Side chains at the interface of an antibody and a VapC ribonuclease

A tryptophan on a helix is the most distinctive residue of this site, lying among leucines, a phenylalanine and several charged side chains. It belongs to the target, a VapC toxin family PIN domain ribonuclease from a Bryobacterales bacterium. Every structure and effect on binding described here comes from computation, not experiment.

Target sequence: MVAVDTNVLVRFLVDDDPDQSRAARALFASEAVWIPKTVILETNWVLCSLFGLTDVEVARALSRLLSVENVQIEDSTAVGDALALVERGMELADALHLLSRPRDARFVSFDKQLVRRARRAGADRVEELR

Starting antibody Fv: VH: QVQLQESGPGLVAPSQSLSITCTVSGFSSTISGANWVRQPPGKGLEWLGMINRDGTANYNSALKSRLSISKDNSKSQVFLKMNSLHTDDTARYYCARWGSIDKFYWGQGTTLTVSS VL: DIVLTQSPASLSASVGETVTITCRASGNLDGFIAWYQQKQGKSPQLLVYYNNRLADGVPSRFSGSGSGTQYSLKINSLQPDDFGSYYCQHLDKKHRTFGGGTKLEIK

A model of the two together, with the target as the first chain:
């Protein structure tokens, strides 16, 4: 089993550097791969901010990793649920914070837009702190 | 081999429009994350804008009303258009993009002179 | 748009010295900053991305640091090939503003 960093995951998802993409694909083909939750978040930032992909395109690409048999993602249920919230209009960082909470916890934020977007996406117990 | 090459008119009169082309090779056929940056003689770098994968663009707010960035994936080309040129638009114009998280590729740039 | 103010605007130093260039932002960058080197007559080259990560092929005598609204590029043991201009850039999703630049001259 190998854990991968953001650059390895980016090369696996985006075929823009033939040599590094070939090495990343070979690793994913030959090993059981484990991906930290923080690498998922950083990969989202890289693909959206540096590579100019849309939030939804990236969320779909990352969601496919959850179905790959030899790939394990840290906290995969929360990650999968967070990616679904991105498709309903949330930022991935906010969705991950929200879905990483204990089952019955309230989520409290000063950010009115975060609270509004979370409620629209169907999340409950999300509250503005005044 | 990754390559970015700018081509443009070299000399343009004031009040006219600029059109510069960036030819991109060594990347996937769908162009994403290509940036335009200019540098007036003896001055610093100024980011102009970028083209996203879906064909939308983001622009420098101060220049937004005069700029248009577009692409043609089939030709591997990104286009910069700038209207209402003035002499202060004289600069070297670069296209540039990320190749990976730790690599950022620049073209050699093309010089635009705005003069009568 | 976030404004980036670099200081100093110019700097003279001797080979072997350590120099620090600063980039102050008008708002929080959350570490989303890059640093570039531009030698006379050449295209810029990436040195540092995401605050403190070295670009491919960049020697470890270069380092980035900072948080919030204040960031720095440090060059240890200055070499003759290091003179030129240095720029910081905000790595935002929509707006990628450059700082005004710092010209490094070798005495």
């Amino acid at each position: 089993m190998v854990a991968v960093d953001t650059n390895v995951l980016v090369r696996f998802l985006v075929d823009d550097d033939p040599d590094q993409s070939r090495a990343a694909r070979a690793l994913f083909a030959s090993e059981a791969v484990w991906i930290p939750k923080t690498v998922i978040l950083e990969t989202n930032w890289v693909l959206c901010s540096l590579f100019g992909l849309t939030d939804v395109e990236v969320a779909r690409a990352l969601s496919r990793l959850l179905s790959v048999e030899n790939v394990q993602i840290e906290d995969s249920t929360a990650v999968g649920d967070a990616l679904a919230l991105v498709e309903r209009g949330m930022e991935l960082a906010d969705a991950l914070h929200l879905l990483s909470r204990p089952r019955d916890a309230r989520f409290v934020s000063f950010d009115k837009q975060l609270v509004r977007r979370a409620r629209r996406a169907g999340a409950d117990r999300v509250e503005e702190l005044r | 081999q990754v390559q970015l090459q700018e081509s443009g008119p070299g000399l343009v009169a004031p009040s006219q429009s600029l059109s510069i082309t960036c030819t991109v090779s060594g990347f996937s056929s769908t162009i994403s994350g290509a940036n335009w940056v200019r540098q007036p003689p003896g001055k610093g770098l100024e980011w102009l804008g970028m083209i996203n994968r879906d064909g939308t663009a983001n622009y420098n707010s101060a220049l937004k009303s005069r700029l248009s960035i577009s692409k043609d994936n089939s030709k591997s080309q990104v286009f910069l258009k700038m209207n209402s040129l003035h002499t202060d638009d004289t600069a070297r114009y670069y296209c540039a993009r990320w190749g990976s998280i730790d690599k950022f590729y620049w073209g050699q740039g093309t010089t635009l002179t705005v003069s009568s | 748009d976030i404004v980036l103010t670099q200081s100093p605007a110019s700097l003279s130093a001797s080979v072997g010295e350590t120099v620090t260039i600063t980039c102050r932002a008008s708002g929080n960058l959350d570490g989303f900053i890059a640093w570039y080197q531009q030698k006379q007559g050449k295209s810029p080259q990436l040195l540092v991305y995401y605050n403190n990560r070295l670009a491919d092929g960049v020697p470890s005598r270069f380092s980035g640091s900072g948080s919030g609204t204040q960031y720095s590029l440090k060059i240890n043991s200055l070499q003759p090939d290091d003179f030129g201009s240095y720029y910081c850039q905000h790595l935002d999703k929509k707006h990628r503003t450059f700082g005004g630049g710092t010209k490094l001259e070798i005495k």

HC and LC mark the binder's heavy and light chain residues, numbered sequentially along each chain. Numbered residues without a prefix are the target's. Each trial modifies the reference, the best design so far, and is compared with it.

Trial 1. LC Arg53 forms a salt bridge with Glu42. Does asparagine in its place push affinity up or down?

Prediction: Down. The variant cannot be placed reliably on the target. Asparagine, short and neutral, probably leaves Glu42 without its partner.

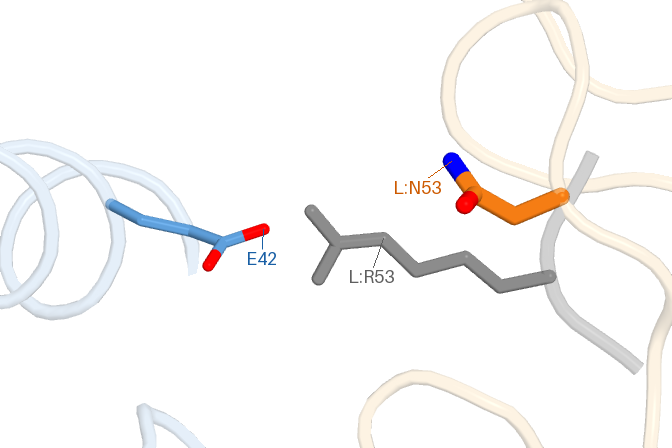
Asparagine in place of LC Arg53 near Glu42, with the old side chain gray, the new one orange and the target blue. Throughout, dashed lines are the polar contacts of just the one model drawn; the discussion ignores those that don't recur across predictions.

Trial 2. HC Gly33 grazes Leu50 and Phe51, while HC Trp98 rests against both. Are glutamine in place of HC Gly33 and phenylalanine in place of HC Trp98 tolerated without loss of affinity?

Prediction: No, affinity is lost. No dependable complex emerges. Crowding at the glycine position or the smaller aromatic ring could be responsible.

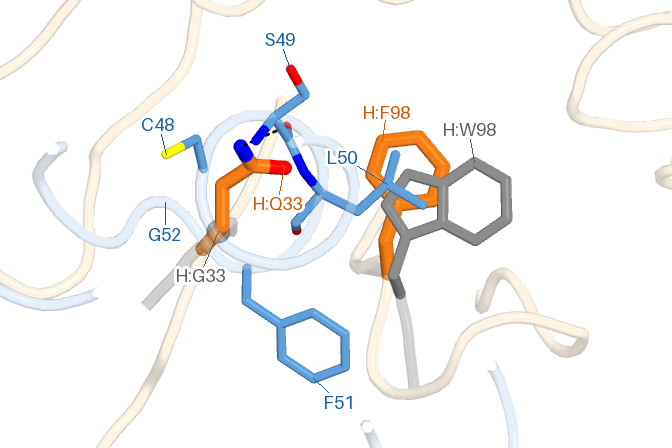
Glutamine in place of HC Gly33 and phenylalanine in place of HC Trp98, beside Leu50 and Phe51.

Trial 3. Arginine goes in place of HC Gly33, at the edge of Leu50 and Phe51, and threonine in place of LC Arg53, the partner of Glu42. Is this variant a tighter or a looser binder?

Prediction: Much looser. Its placement is uncertain. Both positions have now disappointed twice, suggesting that one needs smallness and the other charge, though their shares cannot be separated.

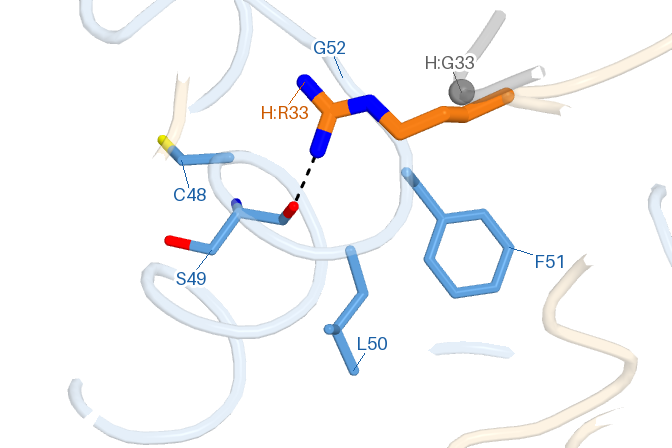
Arginine in place of HC Gly33, beside Leu50, Phe51 and Gly52.

Trial 4. HC Ser32 hydrogen-bonds to the Phe51 backbone, and LC Phe32 lies against Trp45. What verdict would you give asparagine in place of the serine and tryptophan in place of the phenylalanine?

Prediction: Favourable; binding goes up, and this becomes the reference. HC Asn32 meets Leu53, and LC Trp32 keeps the Trp45 contact. Arg11 trades a hydrogen bond to the HC Gly99 backbone for a salt bridge with HC Asp102. A broader ring may suit Trp45, but neither substitution is tested alone.

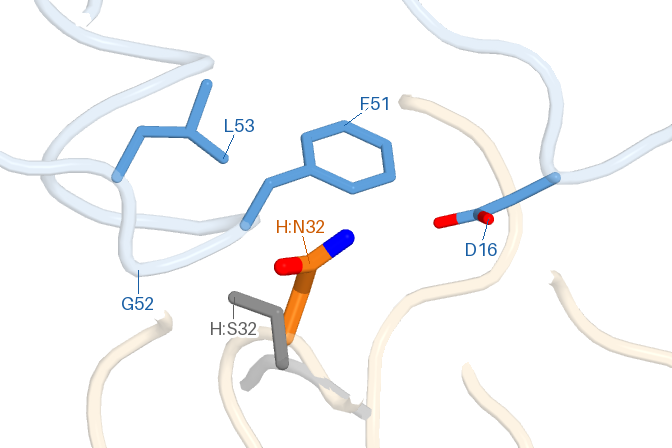
Asparagine in place of HC Ser32, near Phe51 and Leu53.

Trial 5. HC Gly99 skims Asp16, Asp17 and Phe51, and HC Ile101 sits against Asn7 and Val46. Sort phenylalanine in place of the glycine, with valine in place of the isoleucine: stronger binder, weaker binder, or no change?

Prediction: Weaker binder. The valine keeps both contacts, and the phenylalanine reaches Asp17 while its backbone bonds to Arg11. However, HC Ser28 loses its bond to Asp16, HC Arg53 its bridge to Glu57, and HC Asp54 its contact with Thr54. The added bulk may displace neighbouring loops.

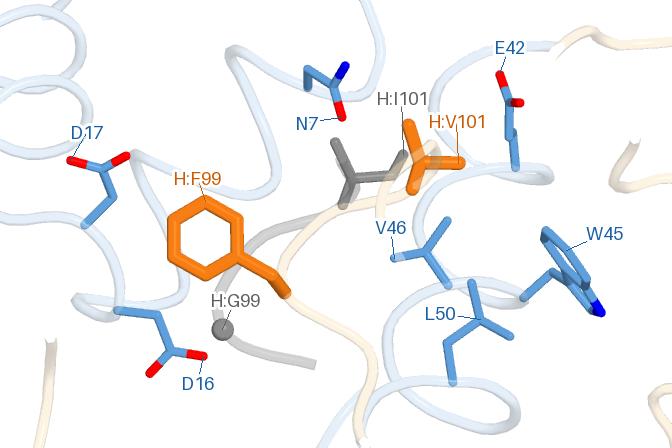
Phenylalanine in place of HC Gly99 and valine in place of HC Ile101, with Asn7, Asp17 and Val46.

Trial 6. HC Ser100 makes only light contact with Arg11, Gln20 and Phe51. What is the effect on binding of arginine in its place?

Prediction: Negative. The new side chain lies against Arg11, which gives up HC Asp102 and returns to the HC Gly99 backbone. A second positive charge probably disturbs that salt bridge.

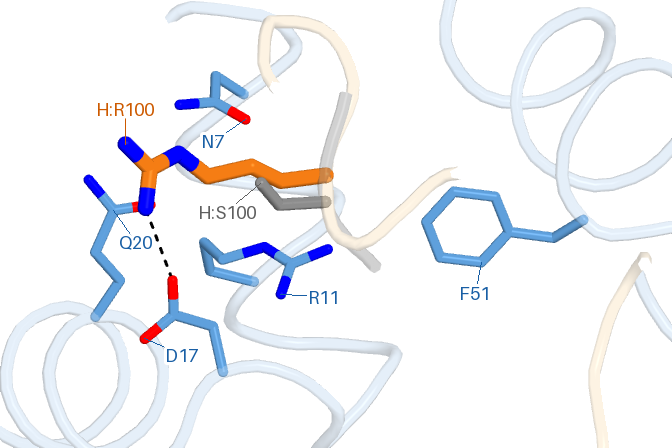
Arginine in place of HC Ser100, near Arg11, Gln20 and Phe51.

Trial 7. LC Arg53 still pairs with Glu42. Would you expect isoleucine in its place to move affinity up or down?

Prediction: Far down. Isoleucine finds no lasting contact, the binder shifts, and the heavy chain's salt bridges to Glu57 and Arg11 disappear. Together with the asparagine result, this suggests that a long, positive side chain here steadies the whole interface.

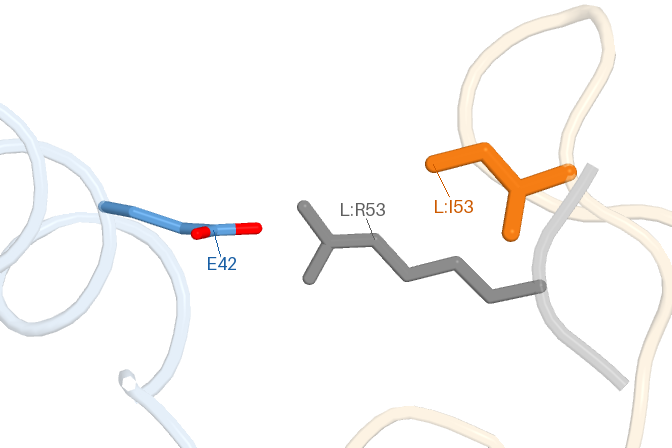
Isoleucine in place of LC Arg53, near Glu42.

Trial 8. HC Asp54 rests on Thr54, and HC Ser100 brushes Arg11, Gln20 and Phe51. Does affinity survive asparagine in place of the aspartate and tyrosine in place of the serine?

Prediction: No, much is lost. There is no trustworthy structure to explain why. Tyrosine may crowd Arg11, or the lost negative charge may matter.

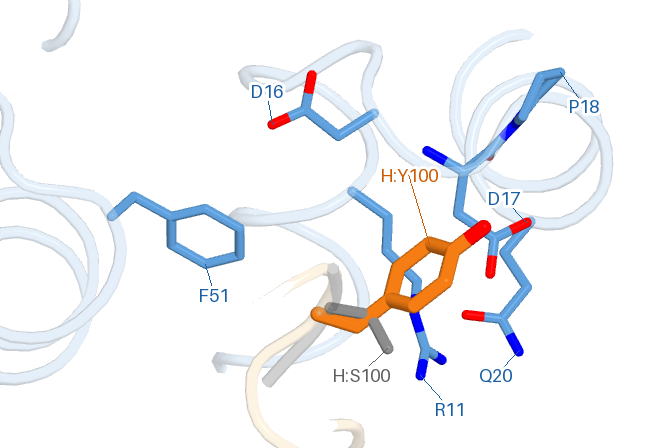
Tyrosine in place of HC Ser100, overlaid on the reference pose near Arg11, Gln20 and Phe51.

Trial 9. HC Asn52 touches Gly52, and LC Leu91 nestles against Trp45 and Leu50. With lysine in place of the asparagine and isoleucine in place of the leucine, is binding tighter or looser?

Prediction: Tighter, and both substitutions join the reference. The lysine still meets Gly52, and the isoleucine Leu50. HC Ser28 moves its hydrogen bond from Asp16 to the Asp15 backbone, and LC Lys93 leaves Ser49. These contacts do not clearly explain the gain.

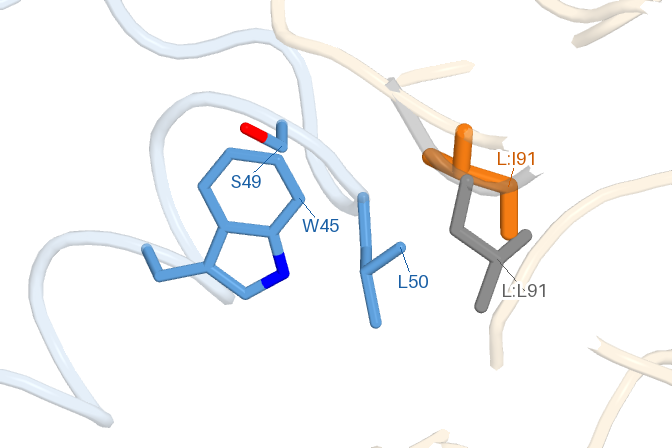
Isoleucine in place of LC Leu91, beside Trp45, Ser49 and Leu50.

Trial 10. HC Arg97 forms a salt bridge with Asp16, while LC Lys93 touches Cys48 and pairs with Asp55 and Glu91. What is your verdict on aspartate in place of the arginine and tryptophan in place of the lysine?

Prediction: Unfavourable; binding falls sharply. The complex is too uncertain to read. Both substitutions remove positive charges facing acidic residues, and the aspartate probably adds repulsion.

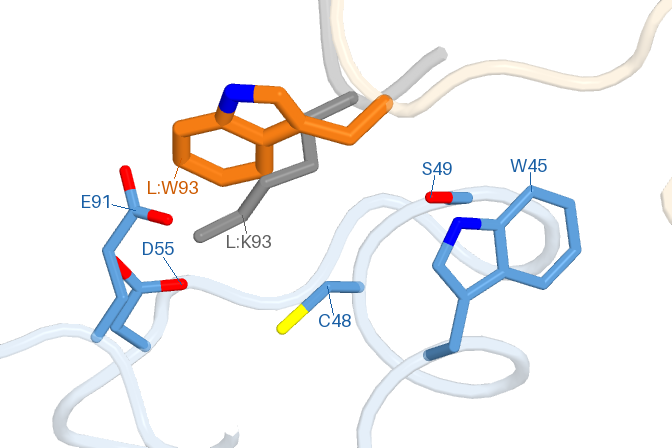
Tryptophan in place of LC Lys93, near Cys48, Asp55 and Glu91.

Trial 11. HC Arg53 now lies against Leu53 and bonds to Gly52, backbone to backbone. Where does serine in its place belong: stronger binder, weaker binder, or no change?

Prediction: Stronger binder, and the new reference. Serine keeps those contacts and adds hydrogen bonds to Glu57 and the Gly52 backbone, although HC Ser28 loses its bonds to the Asp15 and Asp16 backbones. A small hydroxyl-bearing side chain seems to fit this target loop better than a long, flexible one.

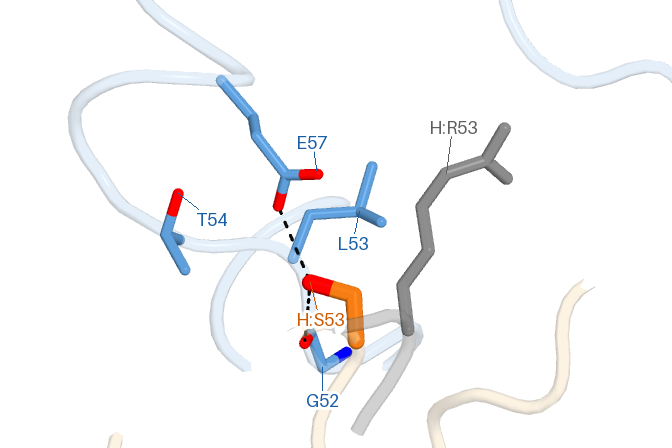
Serine in place of HC Arg53, beside Gly52, Leu53 and Glu57.

Trial 12. HC Ser28 only grazes Asp15, as HC Gly99 does Phe51. What is the effect on binding of tyrosine in place of the serine and glutamine in place of the glycine?

Prediction: Negative. The tyrosine finds no stable partner, though HC Trp98 gains contact with Phe51. The glutamine presses against Asp16 and bonds to its backbone, while HC Arg97 loses its salt bridge there, plausibly a poor exchange.

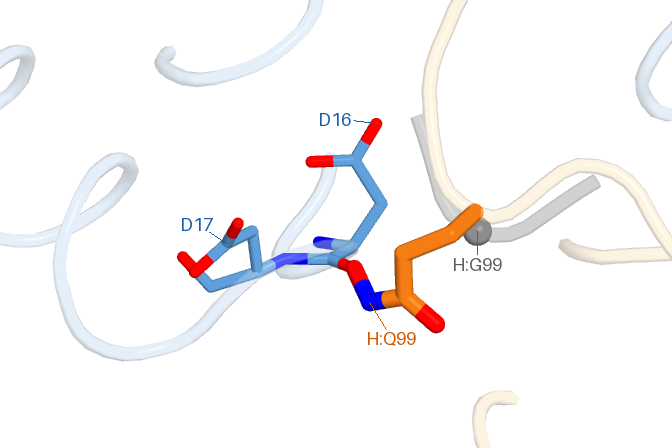
Glutamine in place of HC Gly99, near Asp16 and Asp17.

Trial 13. HC Lys103 just reaches Gln20, and LC Asp92 skims Trp45 and Ser49. Do arginine in place of the lysine and phenylalanine in place of the aspartate send affinity up or down?

Prediction: Down, steeply. The arginine pairs with Asp17 but approaches the like charge of Arg11, and the phenylalanine holds no contact. LC Trp32 loses Leu50, and LC Lys93 loses Asp55 and Glu91. Repulsion and a disturbed light chain loop could both contribute.

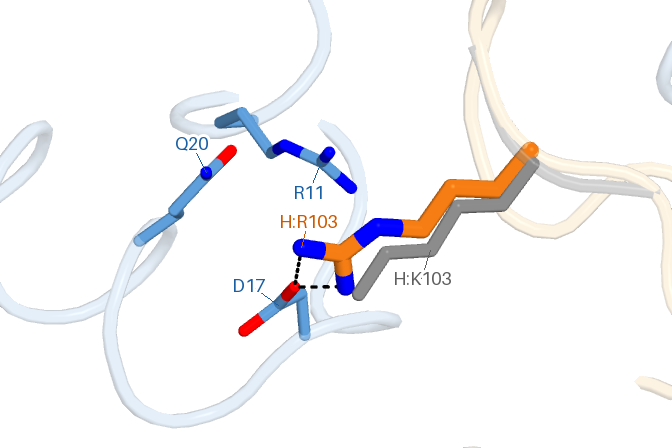
Arginine in place of HC Lys103, near Arg11, Asp17 and Gln20.

Trial 14. LC Tyr50 leans on Glu42, and LC Arg96 hydrogen-bonds to the Ser49 backbone. Are valine in place of the tyrosine and phenylalanine in place of the arginine tolerated?

Prediction: No, affinity drops greatly. Each new residue scarcely reaches the old partner, LC Trp32 leaves Leu50, and LC Lys93 parts from Glu91. Valine is probably too short, and a phenyl ring cannot supply arginine's hydrogen bond.

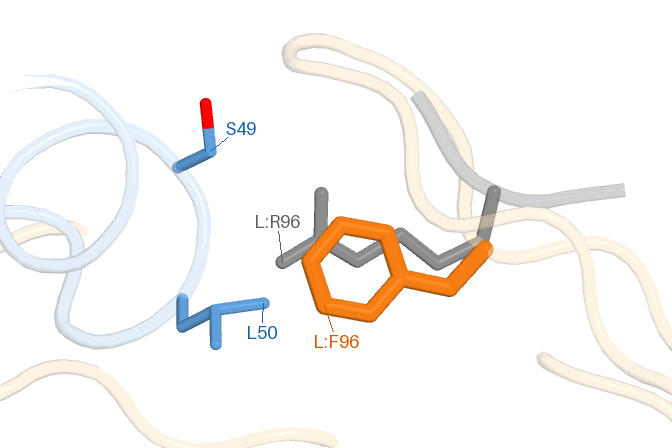
Phenylalanine in place of LC Arg96, near Ser49 and Leu50.

Trial 15. HC Ser28 brushes Asp15, while HC Ser53 touches Leu53 and bonds to Gly52 and Glu57. With arginine in place of HC Ser28 and glutamine in place of HC Ser53, is binding tighter or looser?

Prediction: Far looser. No convincing arrangement is found. Glutamine may be too long to reproduce serine's bonds, but the arginine could also be responsible.

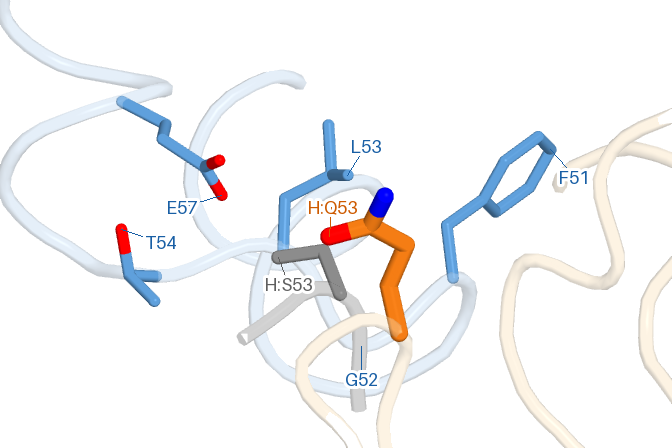
Glutamine in place of HC Ser53, beside Gly52, Leu53 and Glu57.

The best design comes from trial 11 and is predicted to bind far better than the start. It carries HC Asn32, HC Lys52, HC Ser53, LC Trp32 and LC Ile91.

Final sequence: VH: QVQLQESGPGLVAPSQSLSITCTVSGFSSTINGANWVRQPPGKGLEWLGMIKSDGTANYNSALKSRLSISKDNSKSQVFLKMNSLHTDDTARYYCARWGSIDKFYWGQGTTLTVSS VL: DIVLTQSPASLSASVGETVTITCRASGNLDGWIAWYQQKQGKSPQLLVYYNNRLADGVPSRFSGSGSGTQYSLKINSLQPDDFGSYYCQHIDKKHRTFGGGTKLEIK

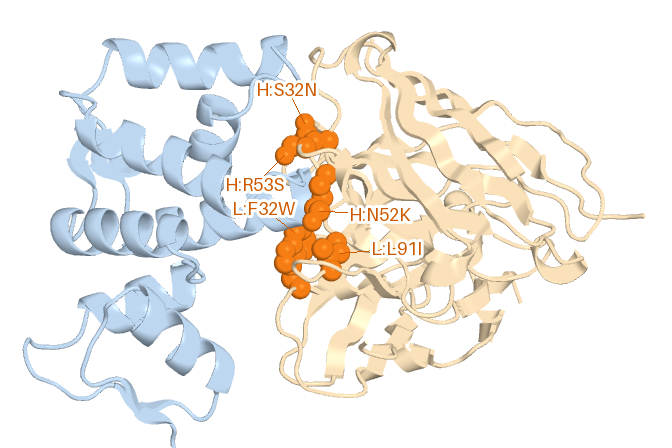
The final complex, with the target pale blue, the binder pale orange and the substituted side chains as orange spheres.

What does this target want from a binder? The predictions favour hydrophobic cover for Trp45, Val46 and Leu50, supplied by LC Trp32, LC Ile91, HC Trp98 and HC Ile101. Around it they favour complementary charges: LC Arg53 for Glu42, the best-supported case, then HC Arg97 for Asp16, LC Lys93 for Asp55 and Glu91, and HC Asp102 for Arg11. The target backbone from Ser49 to Gly52 takes hydrogen bonds from LC Arg96, HC Asn32, HC Gly33 and the compact HC Ser53, the only gain traced to a single substitution.

The predictions discourage replacing those positive side chains with neutral or acidic ones, or bringing another positive charge near Arg11. They also lean against enlarging HC Gly33, HC Gly99 or HC Ser100, though most of that evidence comes from paired substitutions.